A glycine, with no side chain to cover its backbone, lies in a strand at the binding site on this archaeal protein-L-isoaspartate O-methyltransferase, an enzyme that repairs damaged proteins.

Target sequence: MAYTKESLVKELIGMGIKDRKVLDAVGKTKRELFIPRGYMEEAYANYPLYIGHGQTISQPYTVAFMIELLELKKGLKVLEVGAGSGYNAAVMSTIVGKEGKITATEIIPELAETAAKNLEKASIKNVAVVEADGSRGYAKEAPYDRIIVTAAAPELKQEWIEQLKGTGILVFPLGEQHTGQAMIKIRKKGSELIGENHGSFMFVPLRTDKNK

Starting minibinder, 73 residues: MKKIIYAPVEYDPDDPNKFTIKIPQFTEEELEELLDDPDEELELVYTIELKDGSTLKIVVDKDGKIIKEEWTN

Modelled complex:
């Protein structure tokens, strides 16, 4: 059977993704627009693909799982740390809708340019790709309803909590490059941070100005 | 000088993957009682031990601002 949007959505359901908004967004997103030409037959396969510069487009399951944890709805303002190909932002764009806004930081200049072009080709209007060190968040558009980090982070960055609205949600993979990562969800609630560990994942390391 | 207080992390008894930390808002009087010297820098350190053996460390100052000065493996 060929890899299609439909076969991918069925696989995600079988793996436990339940949020209908997430499944619908994955099913509507043209993932082939976010990958190198040499991988076109694998666009809807449920595994990561290389996109250059030591980076990958994440496994569709990982994308869907993280976005489900964010509890997205229409109109939300979202920061993505690590735009990569722009695919995660495209999926989230469908859910937050035209009244929502996605800011996606990317520290690698060539990837930032590529992500912006991919999003333009996909006719996505509510995502801004910014060349920046996302380990510092992006204060210019703060505060955010949601923050998602799509690279392995060895620590929780204070900027991510500070730039999150008082009832916001942060999702990030905590861990060192060589040890795998725990998927952490932080919900901000008044003076409390409520965290959840959602299991083990593997991400490329978060690049910063200090470790380029 | 820094005064370091290792603050409690509350774990859900029914879900070992869920934790809560409370970041206190100190009054000036409470800070005077906590600090031996008014010029001391207060650090509250929360060490969250995750089920897979990894740790998440959160450090906050007297104003409740998160400080990321420490790395854990």
């Amino acid at each position: 059977m060929a890899y299609t949007k439909e076969s991918l959505v069925k696989e995600l359901i079988g793996m436990g993704i339940k949020d209908r908004k997430v499944l619908d967004a994955v099913g509507k997103t043209k993932r082939e627009l976010f990958i190198p030409r040499g991988y076109m037959e694998e666009a809807y396969a449920n595994y990561p693909l290389y996109i250059g510069h030591g980076q990958t487009i994440s496994q569709p399951y990982t994308v869907a799982f993280m976005i489900e944890l964010l509890e997205l709805k229409k109109g939300l303002k979202v920061l993505e740390v690590g735009a990569g190909s722009g695919y995660n932002a495209a999926v989230m764009s469908t859910i937050v809708g035209k009244e929502g806004k996605i800011t996606a930081t990317e520290i690698i200049p060539e990837l930032a340019e590529t992500a912006a072009k991919n999003l333009e080709k996909a006719s996505i209007k509510n995502v801004a790709v910014v060349e920046a060190d996302g380990s510092r968040g992006y204060a210019k558009e703060a505060p955010y309803d949601r923050i998602i980090v799509t690279a392995a982070a060895p620590e929780l960055k204070q900027e991510w909590i500070e730039q999150l609205k008082g009832t916001g949600i942060l999702v990030f993979p905590l861990g060192e490059q060589h040890t795998g990562q725990a998927m952490i969800k932080i919900r901000k609630k008044g003076s409390e941070l409520i965290g959840e560990n959602h299991g083990s994942f593997m991400f490329v390391p978060l690049r910063t100005d200090k470790n380029k | 000088m820094k005064k370091i207080i290792y603050a409690p992390v509350e774990y859900d008894p029914d879900d070992p993957n869920k934790f809560t930390i409370k970041i206190p808002q100190f009054t000036e009087e409470e800070l005077e009682e906590l600090l031996d010297d008014p010029d001391e820098e207060l650090e509250l350190v929360y060490t969250i031990e995750l089920k897979d053996g990894s740790t998440l460390k959160i450090v906050v100052d007297k104003d409740g601002k998160i400080i990321k000065e420490e790395w854990t493996n």

Structures and mutation effects alike come from computational prediction rather than measurement.

The binder's second strand and its flanking loops pair with the backbone of target Ser191, Leu193, Gly195 and Asn197, while later strands meet target Leu156, Leu174 and Ile184. Each design is made from, and compared with, the current lead, initially the starting sequence.

Q: Is predicted binding lower or higher after I21T?

A: Lower. Binder Ile21, in the second strand, shares a backbone hydrogen bond with target Leu193 and rests against it. With threonine, the binder cannot be placed reliably, perhaps because a smaller, polar side chain covers the leucine poorly.

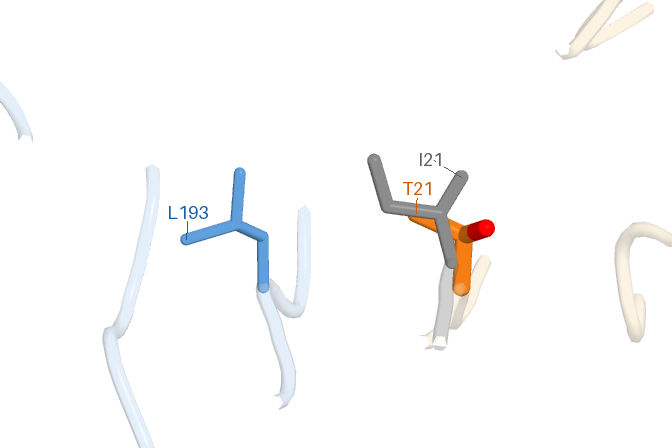
I21T beside target Leu193, with the old side chain gray, the new one orange and target residues blue. Dashes in these pictures mark polar contacts in a single prediction; only those that persist from model to model count as bonds in the text.

Q: Does D52L hurt predicted binding?

A: No, it is essentially unchanged. Binder loop residue Asp52 only grazes target Ala182 and Ser200, and leucine finds no lasting partner. Contacts shift elsewhere without net benefit, so the current lead stays.

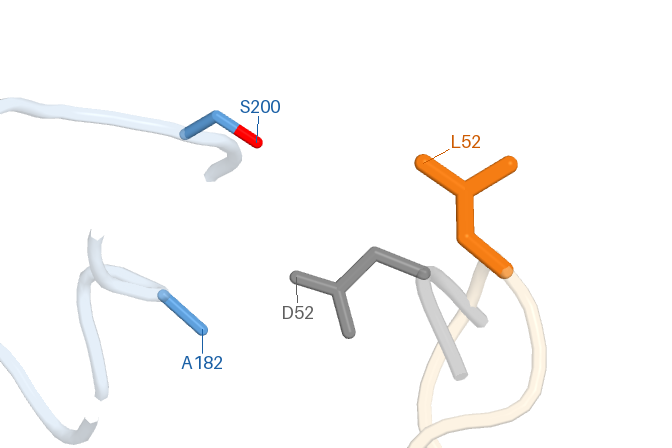
D52L with target Ala182 and Ser200.

Q: Could you say whether the binder is expected to attach better after F19Y?

A: No, it is expected to attach less well. Binder Phe19, in the second strand, lies against target Ile186 and Gly195. Tyrosine leaves the pose uncertain; its added hydroxyl may be hard to bury there.

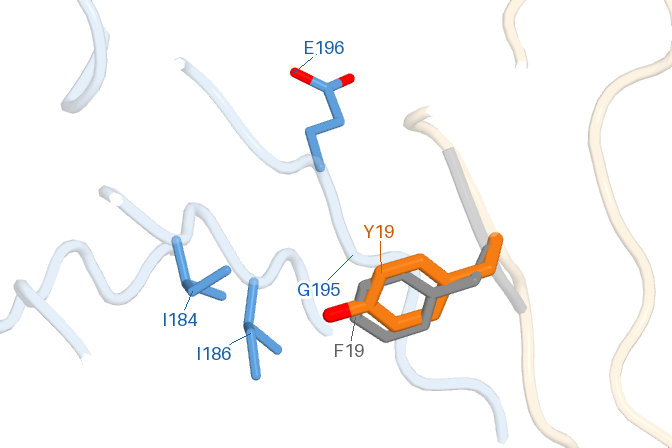
F19Y among target Ile184, Ile186, Gly195 and Glu196.

Q: Does F19V+I23S strengthen the binder's modelled hold?

A: No, modelled binding gets weaker. In the current lead, Phe19 covers target Ile186 and Gly195, and binder loop residue Ile23 touches target Leu193. Both mutations remove nonpolar surface, but no dependable pose emerges and their effects cannot be separated.

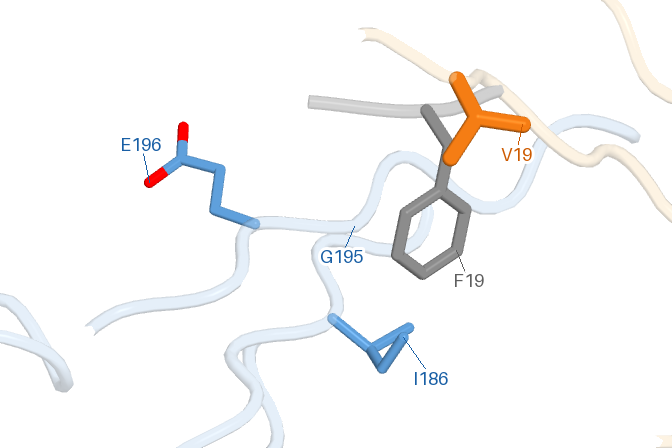
F19V overlaid on the earlier pose, with target Ile186, Gly195 and Glu196.

Q: Is computed binding lower or higher after N17Y+T20K?

A: Lower. Binder Asn17 pairs with target Asn197 just before the second strand, where binder Thr20 meets target Glu192. Lysine might seem suited to that glutamate, but the pose is too uncertain to explain the loss.

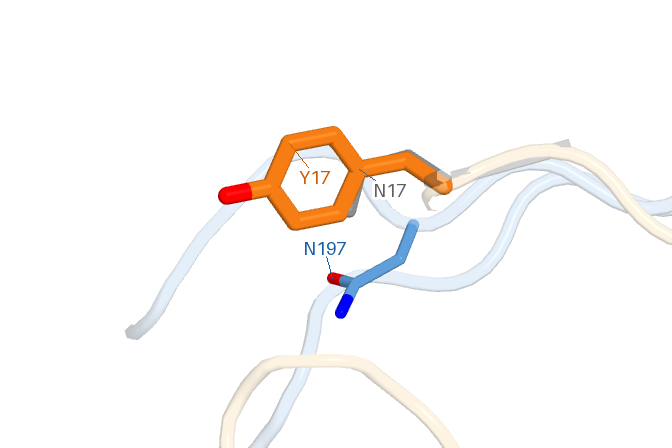
N17Y beside target Asn197.

Q: Does E69T hurt predicted binding?

A: No, it is predicted to help greatly, and this design becomes the current lead. Binder Glu69, in the fifth strand, has no stable partner. Threonine touches target Glu155 and Leu156 and hydrogen-bonds to the latter's backbone. A short, neutral side chain probably fits better beside that glutamate. Other contacts rearrange, with binder Trp71 reaching target Leu174.

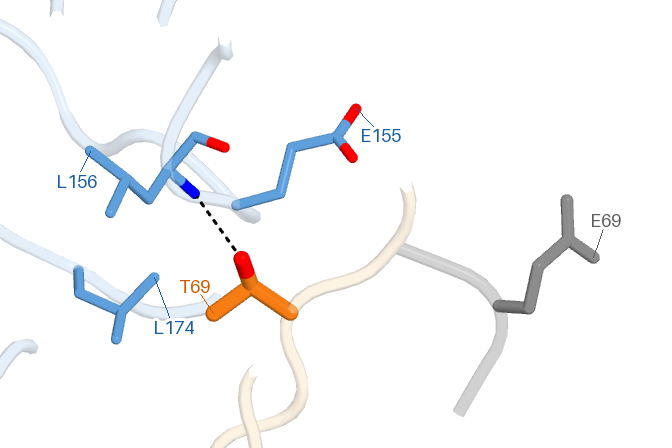
E69T with the binders superimposed, near target Glu155, Leu156 and Leu174.

Q: Is the binder expected to attach better after K18A?

A: No, the prediction is that it attaches less well. Binder Lys18, in the second strand, leans on target Ile194, whereas alanine merely brushes target Gly195 and Glu196. Lysine's long hydrocarbon stem seems to provide useful packing.

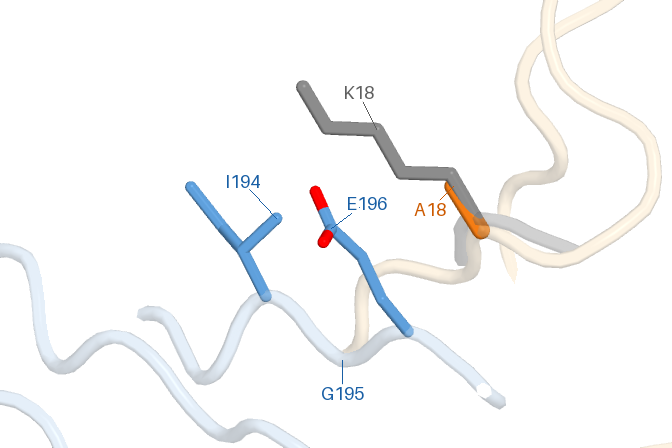
K18A with target Ile194, Gly195 and Glu196.

Q: Does L56F+W71Y strengthen the predicted hold?

A: Yes, predicted binding strengthens, and both mutations are kept. In the binder's fourth strand, Phe56 retains leucine's contact with target Leu174 and adds Leu156. In its fifth, Tyr71 retains tryptophan's contacts with target Leu174 and Ala182 and adds Gly175. The rings may fit this nonpolar patch better, though neither can be credited alone.

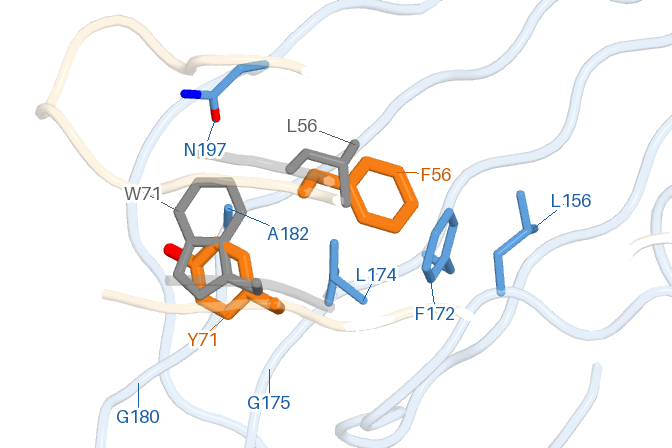
L56F+W71Y amid target residues including Leu156, Leu174, Gly175 and Ala182.

Q: Is modelled binding lower or higher after K18N?

A: Lower. Binder Lys18 now lies along target Ile194 and Glu196, while asparagine hardly reaches the target. A new hydrogen bond from binder Asn17 to target Asn197 does not compensate. As with alanine, lost reach or charge is a plausible cause.

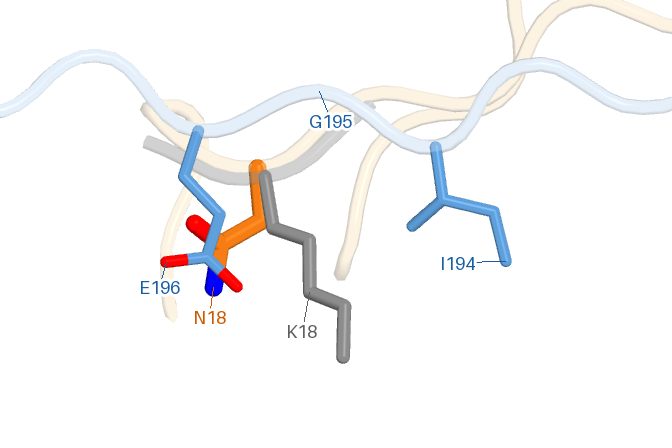
K18N with target Ile194, Gly195 and Glu196.

Q: Does L50F hurt computed binding?

A: No, computed binding improves greatly, and Phe50 joins the current lead. In the binder's third strand, Leu50 touches target Asn197; phenylalanine also reaches target Ile184, probably filling a gap. Among other shifts, binder Lys18 trades its contact with target Ile194 for a salt bridge to Glu196, and binder Lys22 loses its bridge to target Glu192.

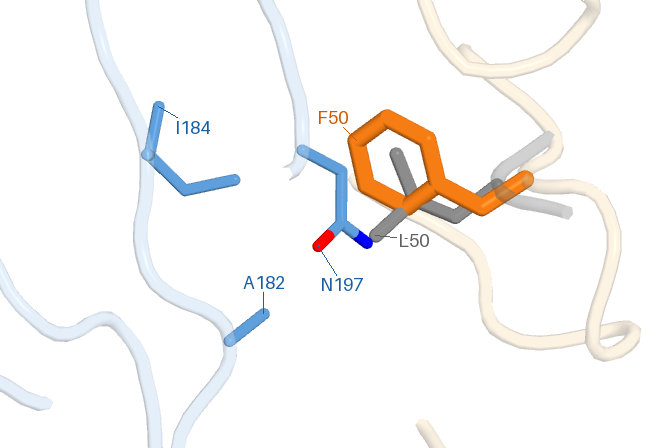
L50F among target Ala182, Ile184 and Asn197.

Q: Could you say whether predicted attachment is better after I66N?

A: No, it is poorer. Binder loop residue Ile66 nestles against target Leu156 and Gln158. Asparagine preserves the backbone hydrogen bond to Gln158 but loses that packing. Binder Ile67 picks up target Gln158 and Ile161, apparently an inadequate substitute.

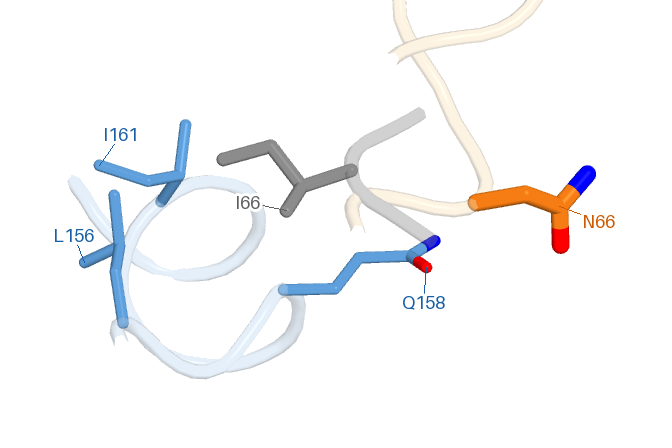
I66N with target Leu156, Gln158 and Ile161.

Q: Does K65Y strengthen the modelled hold?

A: No, it stays roughly where it was, and the mutation is not kept. Either side chain in this binder loop touches target Gln158. Binder Lys22 regains its salt bridge to target Glu192 without evident benefit.

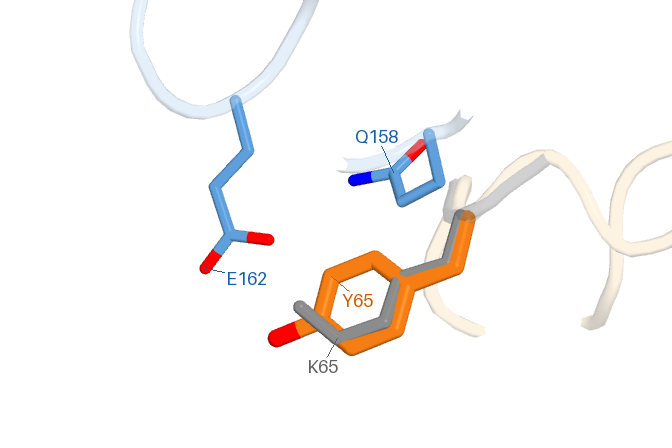
K65Y near target Gln158 and Glu162.

Q: Is predicted binding lower or higher after F19N+K65Y?

A: Much lower. Binder Tyr65 again touches target Gln158 and has little effect alone, which implicates F19N. Binder Asn19 keeps the backbone pairing and contact with target Gly195, even adding a hydrogen bond. That bond seemingly cannot replace a flat ring lying over glycine.

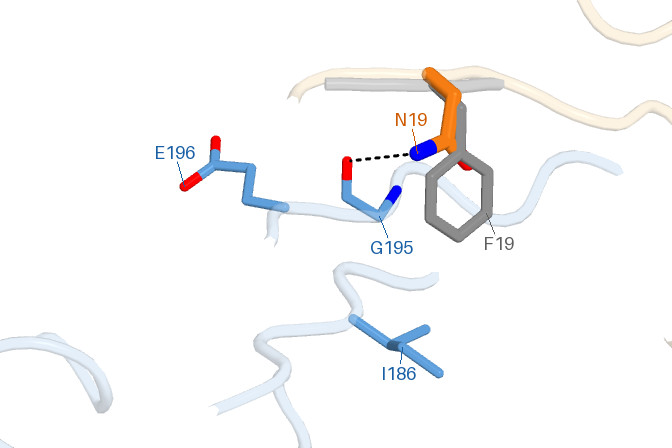
F19N with target Ile186, Gly195 and Glu196.

Q: Does K22E hurt expected binding?

A: No, it is essentially unchanged, and Lys22 stays in the binder's second strand. Lysine rests against target Glu192; glutamate sits near that like charge but touches and hydrogen-bonds to target Ser191. These effects may cancel, or the position may matter little.

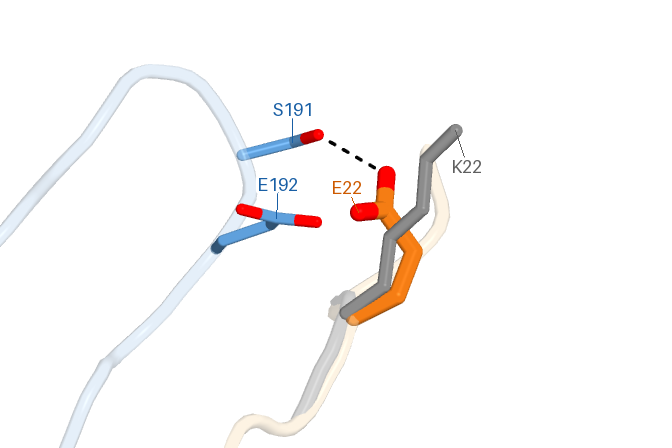
K22E beside target Ser191 and Glu192.

Q: Is the binder predicted to attach better after F19L?

A: No, it is predicted to attach far less well. Binder Leu19 maintains the backbone hydrogen bond with target Gly195 but loses phenylalanine's packing there. Hydrophobicity alone appears insufficient without the ring's shape.

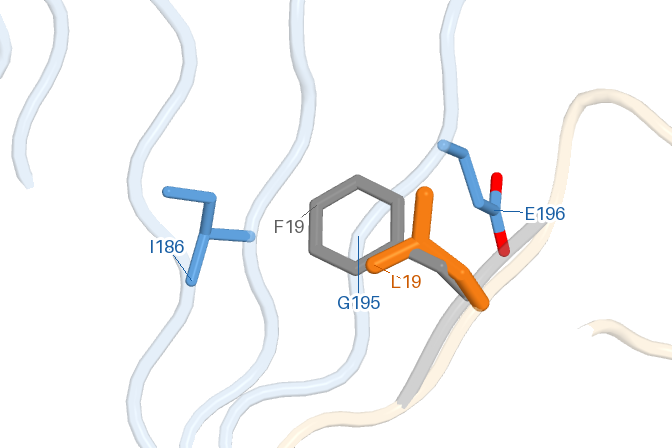
F19L with target Ile186, Gly195 and Glu196.

Q: Does I58F+I66Y strengthen the computed hold?

A: No, computed binding gets much weaker. In the binder's fourth strand, Phe58 presses on target Leu156, which isoleucine only skims. Binder Tyr66 still touches target Leu156 and Gln158 but loses the backbone hydrogen bond to Gln158, and binder Asn73 loses its bond to target Thr179. The larger rings may crowd this patch, though neither is tested alone.

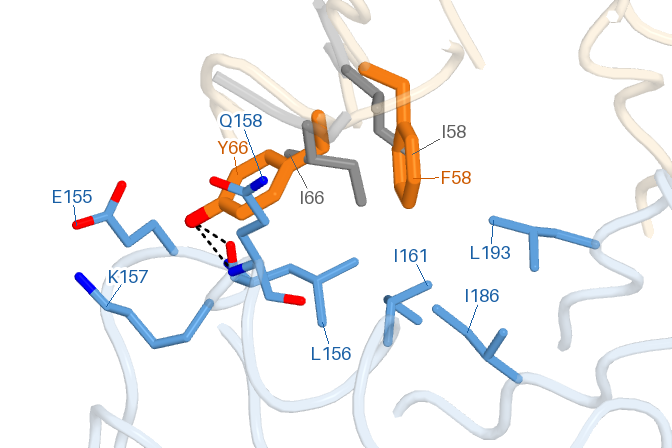
I58F+I66Y amid target residues including Leu156, Gln158 and Ile161.

The best design overall carries L50F+L56F+E69T+W71Y. It ranks far above the start in predicted binding, and its interface is modelled with confidence.

Final sequence: MKKIIYAPVEYDPDDPNKFTIKIPQFTEEELEELLDDPDEELELVYTIEFKDGSTFKIVVDKDGKIIKTEYTN

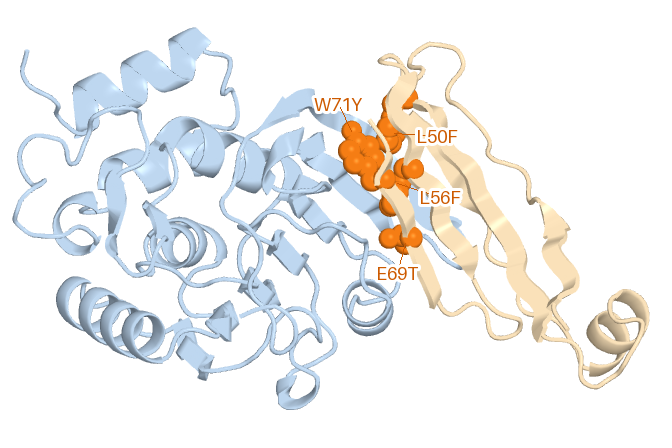
The final complex, target pale blue and binder pale orange, with side chains that differ from the start as orange spheres.

The predictions favor a binder strand paired with the target backbone from Ser191 to Asn197. Along it, they prefer binder Phe19 over target Gly195, nonpolar Ile21 against target Leu193, and a long, positive Lys18 beside target Glu196.

Beyond that strand, they favor aromatic binder Phe50 against target Ile184 and Asn197 and, as a pair, binder Phe56 and Tyr71 around target Leu174. Target Leu156 is best served by binder Ile66 for packing and small, neutral Thr69 for a hydrogen bond to its backbone. Binder positions 22, 52 and 65 tolerate the replacements tried.

On the binder, the predictions argue against replacing Phe19, even with tyrosine or leucine, shortening Lys18, putting small polar residues at 21 or 66, leaving glutamate at 69, or placing bulky rings at 58 and 66 together.